Side-chain replacements in a nanobody against a PadR family regulator

Target, a PadR family transcriptional regulator from Lachnospiraceae: MELKDKFRKGLMDMLVLKVLSRKDSYAYQIAQTLENVSQNAVTFAVPSMYPLLNRLQRQGFVSSYFLDDPKHRERVYYHIEPAGREQLDLLTEAYSKVKNGVEAILNYSISDMDE

Starting nanobody: QVQLVESGGGLVQAGDSLRLSCAASGRSFSTSFMGWFRQALGKEREFVAVINPFGSTTYYTDSVKGRFTISRDNAKNTVYLQMNSLKPEDTAVYYCARLELGVGVRIGTASDYDYWGQGTQVTVSS

Folding the sequences together gives this model.
């Protein structure tokens, strides 16, 4: 497992919900969007995405549908539900707090501790 | 109670434009997929276009791509179909339809849609 994979493992619900908040997507499109927007800092194997998507669906955060197109009949598209948008907001706020805390710890100095 | 009322149909010449409207009533318009289907005389009802709840994603049947545009205004509970460059083969009764999503639904299949309007006639003369 690459080092960057360890850092992002706890964030994938938020990132997948964010992609779906912009448009309905199938698993390959979600993976491609993550890679492109992050300039390859976030990669996610498509087969590993399905357990995550199934859990989000069971939780009511996303729904799924088929396009009924003979060219792409096997593709399952995902759509973020209102509960999923609420979850995305909660996850984004929590992430921001943890990110700021981590950066404070990584950047503190001995003078910060004299108090 | 969900009700769907189409308007904007009529008789036009080939090459003309029309805009169809569908006024929706009832709860949950903003969480539903909205679609347009059409039925020509003697044919099965066929998929034309669909738009997701937020308007961020649309799909069209191949024969109308580039000519028709589906849109929605969730504040007015209304979905639209802008039909440009109309052809005689577009002549049909156009139906507005509403789909409540579940698992595995097919957005291009009429039998999966839960609510239907009464239809509005579009006739395109050559």
């Amino acid at each position: 497992m690459e080092l960057k994979d360890k850092f992002r493992k706890g964030l994938m619900d938020m990132l997948v919900l964010k992609v779906l908040s912009r448009k309905d997507s199938y698993a390959y499109q979600i993976a491609q969007t993550l890679e492109n927007v992050s300039q390859n800092a976030v990669t996610f194997a498509v087969p590993s995405m399905y357990p995550l998507l199934n859990r989000l669906q069971r939780q009511g955060f996303v729904s799924s549908y088929f396009l009924d197109d003979p060219k792409h009949r096997e593709r399952v598209y995902y759509h973020i539900e209102p509960a999923g948008r609420e979850q995305l907001d909660l996850l984004t706020e929590a992430y921001s707090k943890v990110k700021n805390g981590v950066e404070a710890i990584l950047n503190y100095s001995i003078s910060d501790m004299d108090e | 109670q969900v009700q769907l009322v189409e308007s904007g149909g009529g008789l036009v010449q080939a090459g003309d434009s029309l805009r169809l409207s569908c006024a929706a009533s009832g709860r949950s318009f903003s969480t539903s997929f909205m679609g347009w289907f059409r039925q020509a005389l003697g044919k099965e009802r066929e998929f034309v276009a669909v738009i997701n709840p937020f308007g961020s994603t649309t799909y069209y049947t191949d024969s109308v791509k580039g000519r028709f545009t589906i849109s929605r205004d969730n504040a007015k509970n209304t979905v639209y179909l802008q039909m440009n460059s109309l052809k005689p083969e577009d002549t049909a009764v156009y139906y507005c339809a509403r789909l409540e999503l579940g698992v595995g639904v097919r957005i291009g299949t009429a039998s999966d849609y839960d609510y239907w309007g009464q239809g509005t006639q579009v006739t395109v003369s050559s």

The site lay across the target's strands, including Ser64, Tyr65 and His79, with loop residues Asp24 and Phe66 to Asp69 and helical residues Gln57 and Arg85 around them. The nanobody's CDR2 faced Asp24 and Arg85, its CDR3 ran along Tyr65 to Asp68, and its CDR1 residue Phe33 rested against Tyr65 and His79. Numbering is sequential along each chain and follows no antibody scheme.

All structures and binding outcomes here were predicted from modeled complexes, not measured. Each variant carried replacements in the nanobody and was compared with the parent, the best design up to that point.

1. Phe54Glu, in CDR2, was predicted to be harmless, with no clear gain. The ring had lain against the target's His79 and Arg85, whereas glutamate formed a salt bridge with Arg85. CDR3 also gained backbone hydrogen bonds to target Ser64. The new polar contacts may only have offset the lost packing, and the parent stayed.

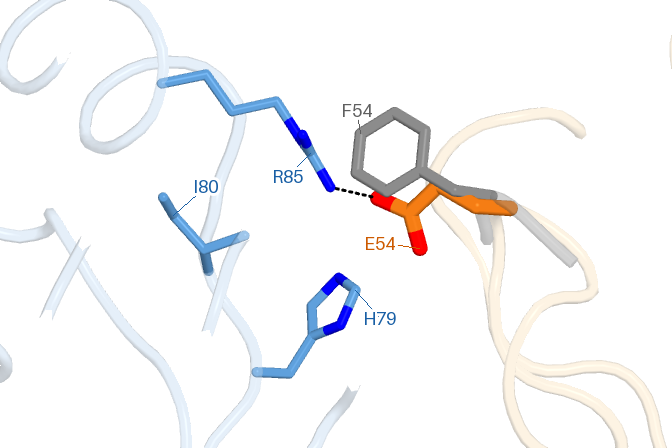
Phe54Glu near target His79 and Arg85, with the old side chain gray, the new one orange and target residues blue. Only one of the repeated predictions is pictured each time, with dashes for its possible hydrogen bonds; some don't hold up in repeat predictions, and the text doesn't count them.

2. Gly104Leu and Ile107Trp, both in CDR3, were expected to reduce affinity greatly. Gly104 had grazed the target's Ser64 and Phe66, while Ile107 lay against Tyr65 and Leu67 and bonded backbone to backbone with Phe66. The variant could not be placed reliably. Added bulk at either position may have crowded this close approach.

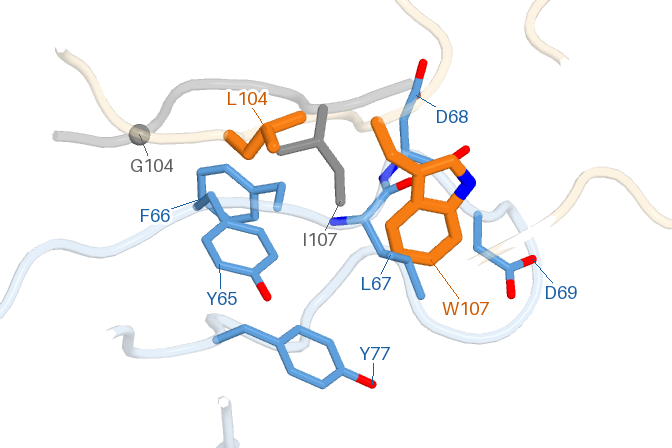
Gly104Leu and Ile107Trp, with the variant laid onto the parent's pose, near target Tyr65, Phe66 and Leu67.

3. With Tyr59Glu in CDR2 and Gly104Lys in CDR3, the nanobody was predicted to bind more weakly. Tyr59 had hydrogen-bonded to the target's Tyr65 and covered both it and Leu67, a greasy surface poorly suited to a carboxylate. No dependable pose emerged, however, and lysine in place of the tiny glycine could also have been responsible.

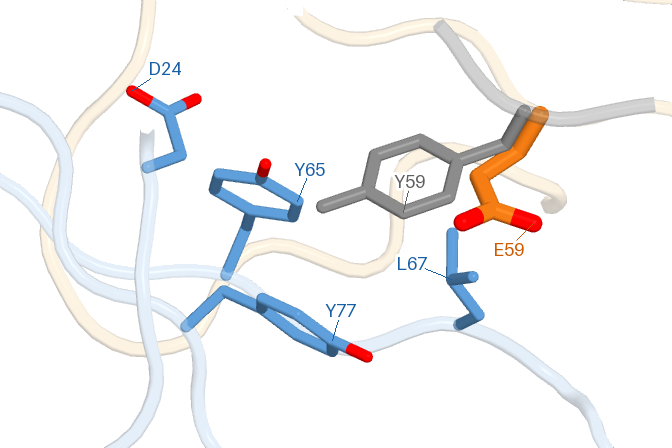
Tyr59Glu beside target Tyr65, Leu67 and Tyr77.

4. The predicted effect of Pro53Tyr with Phe54Gln was negative. Both original CDR2 residues had leaned on the target's His79, and Phe54 also reached Arg85. Since glutamate had been tolerated at 54, the large tyrosine was the likelier problem, but the pose was too uncertain to show this.

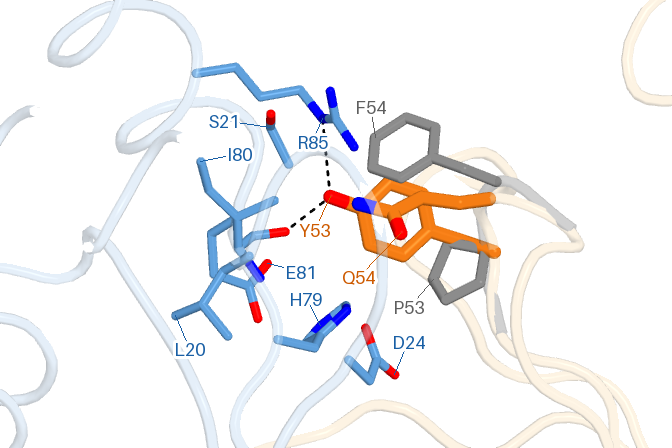
Pro53Tyr and Phe54Gln near target Asp24, His79 and Arg85.

5. Thr57Asn, in CDR2, was expected to enhance affinity. Like threonine, asparagine sat against the target's Asp24 and hydrogen-bonded to its backbone. The nanobody's Ser56 now met target Lys23, and Gly102 and Gly104 bonded to target Ser64. The amide may have seated the loop better, though its own contacts did not explain the gain. This variant became the parent.

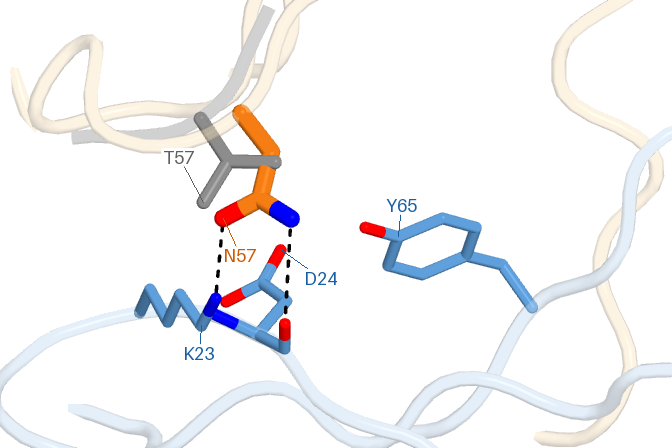
Thr57Asn beside target Lys23, Asp24 and Tyr65.

6. Asn57Tyr was computed to be strongly unfavorable. Asparagine's hydrogen bond to the target's Asp24 backbone gave way to a complex that could not be modeled with confidence. A phenol ring was probably too large for the space against this loop.

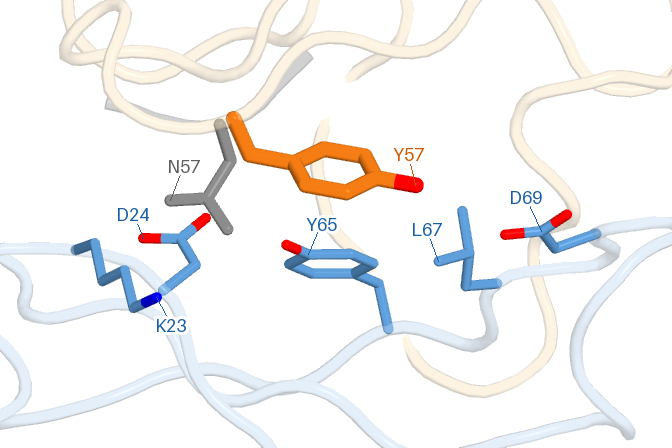
Asn57Tyr near target Lys23, Asp24 and Tyr65.

7. The Asn57Leu variant was predicted to bind much more weakly, and its pose was unresolved. Leucine is close to asparagine in size but cannot hydrogen-bond through its side chain, which suggested that polarity mattered beside the target's Asp24.

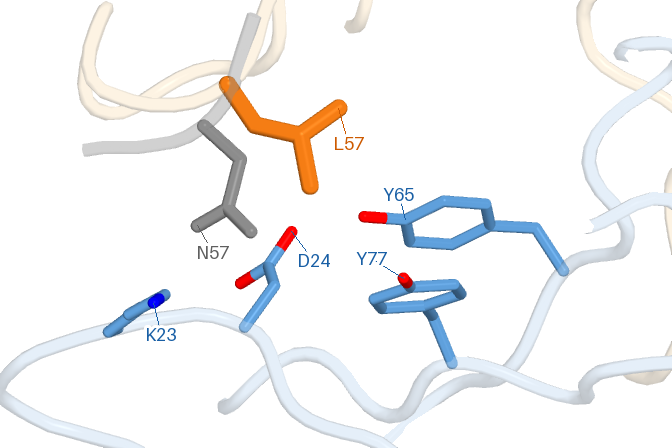
Asn57Leu near target Lys23, Asp24 and Tyr65.

8. Tyr59His together with Gly108Asp, in CDR3, was predicted to be harmful. The nanobody adopted a different pose, in which His59 left the target's Tyr65, Leu67 and Tyr77 for Phe66 and Arg73. Asp108 formed a salt bridge with Arg73, whereas glycine had only brushed target Asp68. Repulsion from that acidic loop may have contributed to the shift.

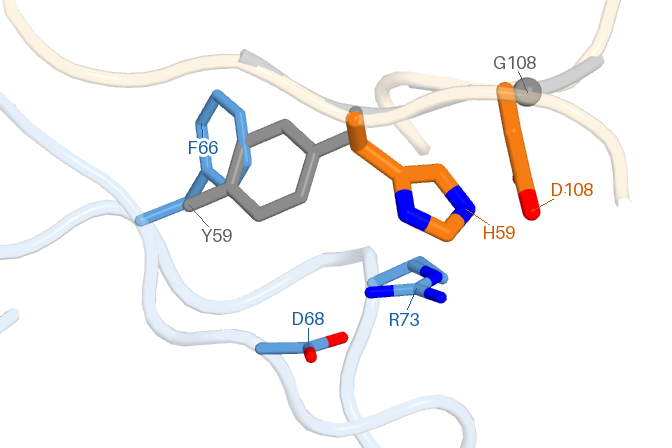
Tyr59His and Gly108Asp, with the old binder laid onto the new pose, near target Phe66, Asp68 and Arg73.

9. Tyr59Val alone was expected to reduce affinity. Valine still touched the target's Leu67 but lost the hydrogen bond to Tyr65 and the packing against Tyr65 and Tyr77. It seemed too short to span this patch, and a new contact between the nanobody's Asn57 and target Lys23 did not compensate.

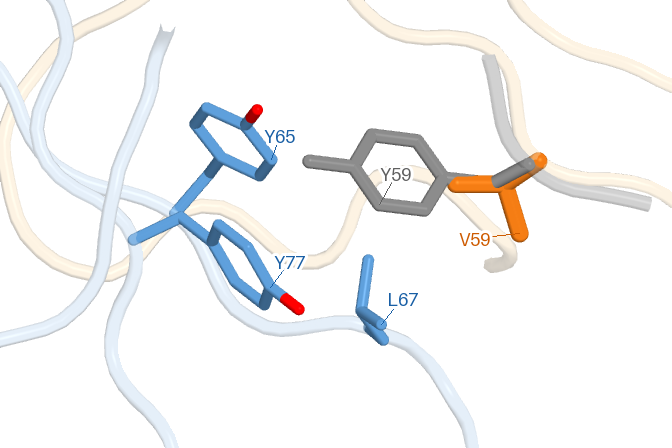
Tyr59Val beside target Tyr65, Leu67 and Tyr77.

10. For Phe54Glu with Gly108Arg, the predicted effect was positive. Glu54 traded packing against the target's Arg85 for a salt bridge, though it lay near the like-charged Asp24. Arg108 reached along target Leu67 and hydrogen-bonded to its backbone, bringing positive charge toward the acidic loop. Phe54Glu had been neutral earlier, hinting that arginine mattered more, but Gly108Arg was never tried alone. Both replacements were carried forward.

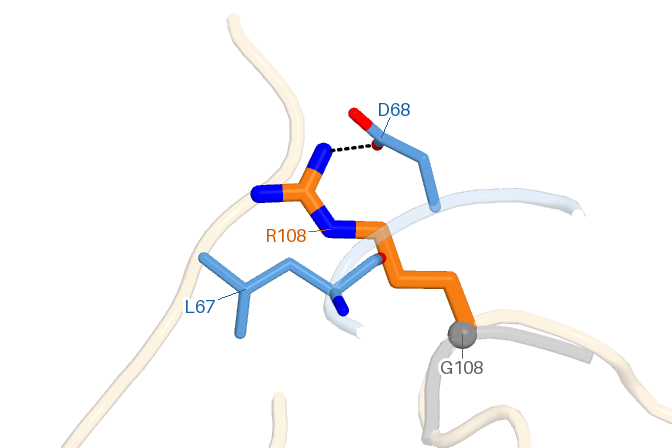
Gly108Arg beside target Leu67 and Asp68.

11. Asn57Pro with Tyr59Val was computed to be very unfavorable. Proline lost the hydrogen bond to the target's Asp24 backbone, and valine scarcely reached Leu67. The nanobody's Ser56 and Val105 also lost packing. Valine had already been harmful in the predictions, and the rigid proline probably compounded the damage.

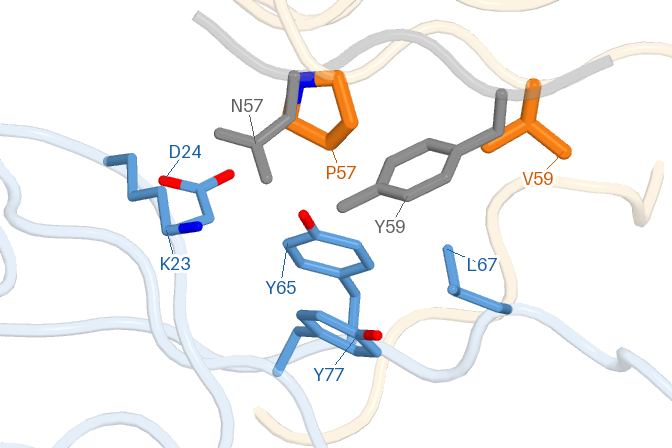
Asn57Pro and Tyr59Val near target Asp24, Tyr65 and Leu67.

12. Tyr59Phe with Val105Phe, in CDR3, left predicted affinity about the same, so the parent was retained. Phe59 lost the hydrogen bond to the target's Tyr65 but covered Tyr65, Leu67 and Tyr77. Phe105 lay against target Ser64 and Tyr65, keeping the backbone bond to Phe66 but not to Ser64. Unless the replacements offset each other, the ring at 59 mattered more than its hydroxyl.

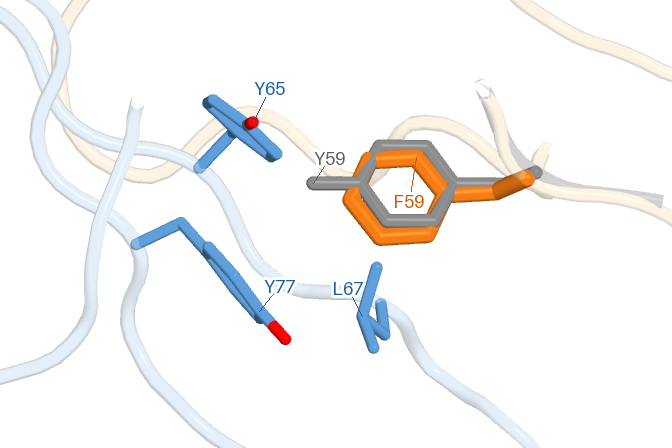
Tyr59Phe beside target Tyr65, Leu67 and Tyr77.

13. Asn52Ser in CDR2 and Val103Asp in CDR3 were predicted to be very harmful. The shorter serine lost the hydrogen bond to the target's Asp24, and the nanobody's Asn57 lost its bond there too. Asp103 kept valine's contact with target Gln57 and added a hydrogen bond. Loosening around Asp24 was a plausible cause, although the new charge could also have been costly.

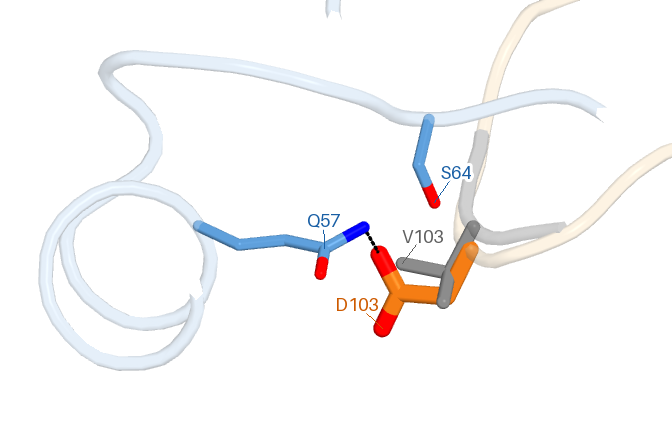
Val103Asp near target Gln57 and Ser64.

14. Asn57Arg with Gly102Thr, in CDR3, was expected to reduce affinity sharply. Arginine kept the bond to the target's Asp24 backbone but put positive charge beside Lys23, which the nanobody's Ser56 no longer touched. Thr102 preserved glycine's backbone bond to target Ser64. Repulsion may explain the loss, though strain from the branched threonine remained possible.

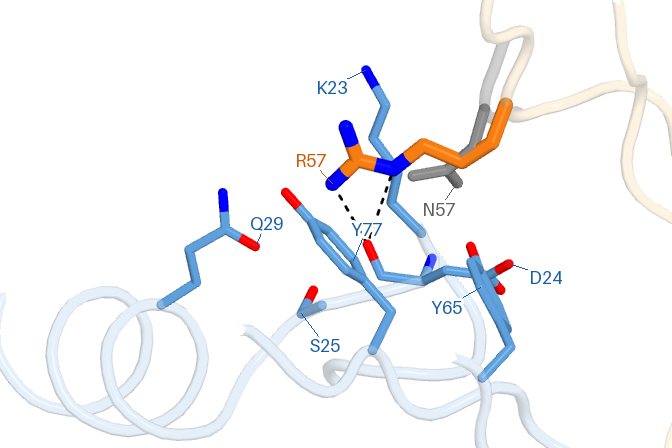
Asn57Arg near target Lys23, Asp24 and Tyr65.

15. With Pro53Ala and the CDR3 replacement Leu101Thr, the nanobody was predicted to bind more tightly. Both old side chains had rested against the target's His79. Alanine now only skimmed it, and threonine hydrogen-bonded to target Glu81 instead. The nanobody's Phe33 gained packing against His79, as did Glu54 against Arg85, so the smaller residues may have let their neighbors settle closer. The pair entered the parent, their separate contributions unknown.

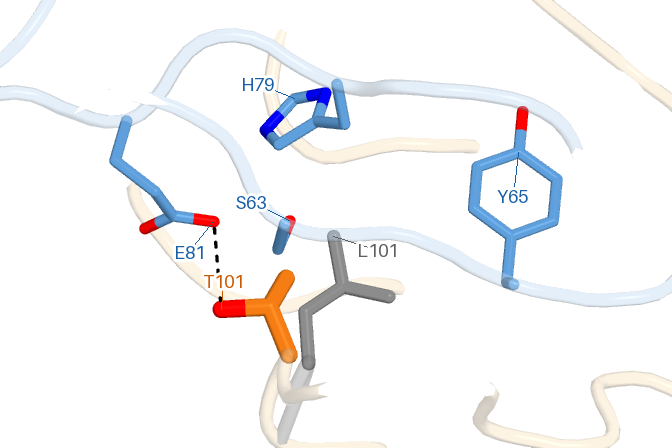
Leu101Thr near target Tyr65, His79 and Glu81.

16. The predicted effect of Thr31Met and Phe33Val, both in CDR1, was strongly negative. Methionine made firmer contact with the target's Pro82 than threonine had, but valine held no lasting contact where phenylalanine had covered Tyr65 and His79. Losing that aromatic packing was the likeliest cause.

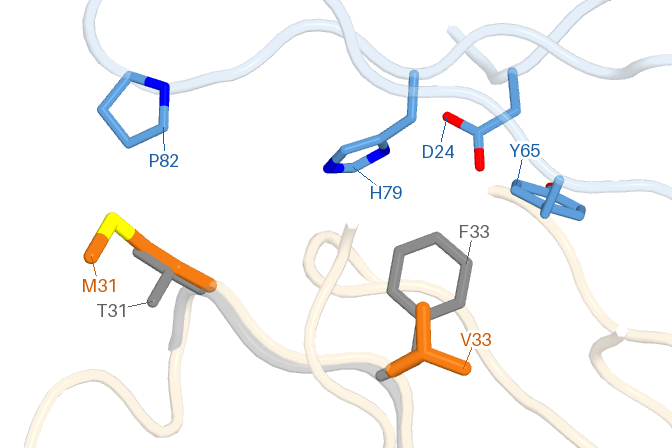
Thr31Met and Phe33Val near target Tyr65, His79 and Pro82.

17. Gly102Ser was computed to be neutral, and the parent stood. The hydrogen bond to the target's Ser64 survived, as it ran between backbones. A small side chain apparently fitted here without adding anything.

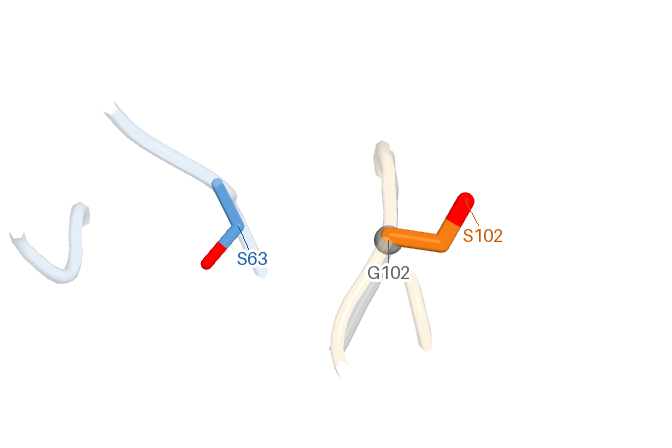
Gly102Ser beside target Ser63.

18. Gly102Ala with Arg108Lys was predicted to weaken binding. Alanine kept the bond to the target's Ser64 and touched Tyr65. In this parent, Arg108 had hydrogen-bonded to the target's Leu67 backbone and Asp68 and formed a salt bridge with Asp69, while lysine kept only contact with Leu67. The nanobody's Thr101, Val103 and Gly104 also lost contacts. Charge alone seemed a poor substitute for the guanidinium group, although alanine may have shared the blame.

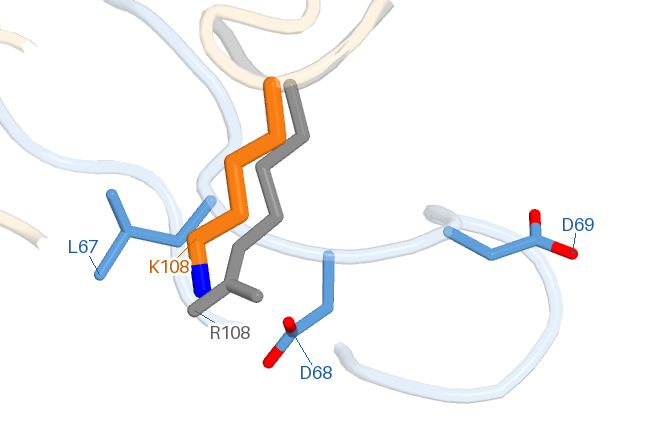
Arg108Lys beside target Leu67, Asp68 and Asp69.

The best design was variant 15, carrying Pro53Ala, Phe54Glu, Thr57Asn, Leu101Thr and Gly108Arg. It had a confidently modeled interface and was predicted to bind far more tightly than the starting nanobody.

Final nanobody: QVQLVESGGGLVQAGDSLRLSCAASGRSFSTSFMGWFRQALGKEREFVAVINAEGSNTYYTDSVKGRFTISRDNAKNTVYLQMNSLKPEDTAVYYCARLETGVGVRIRTASDYDYWGQGTQVTVSS

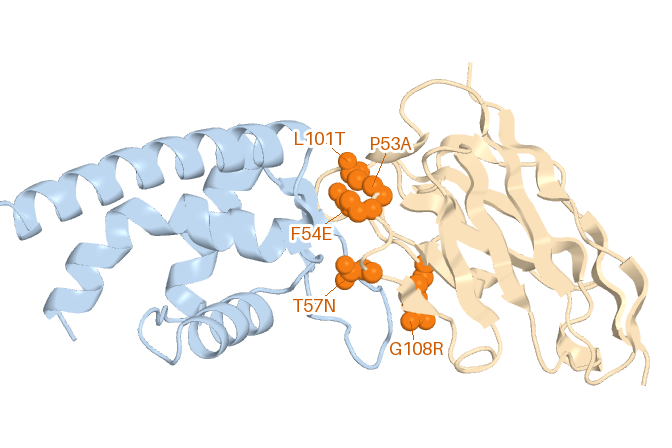
The whole final complex, with the target pale blue, the binder pale orange and side chains that differ from the start as orange spheres.

The predictions favored a binder whose CDR3 backbone paired with the target's Ser64 and Phe66, with Gly104 and Ile107 retained and glycine or serine at 102. They favored aromatic rings at binder positions 33 and 59, covering target Tyr65, His79 and Leu67. Beside target Asp24, they favored compact hydrogen-bonding side chains, namely Asn52 and Asn57. Arginine at binder position 108 appeared to suit the acidic loop, and glutamate at 54 paired with target Arg85. Small residues at binder positions 53 and 101 were favored as a pair.

The clearest things to avoid were a bulky or nonpolar residue at binder position 57 and a short side chain at 59. On evidence from paired replacements only, the predictions also disfavored shrinking the binder's Phe33 or Asn52, adding bulk at 53, 104 or 107, and placing positive charge beside target Lys23 or negative charge beside target Asp68.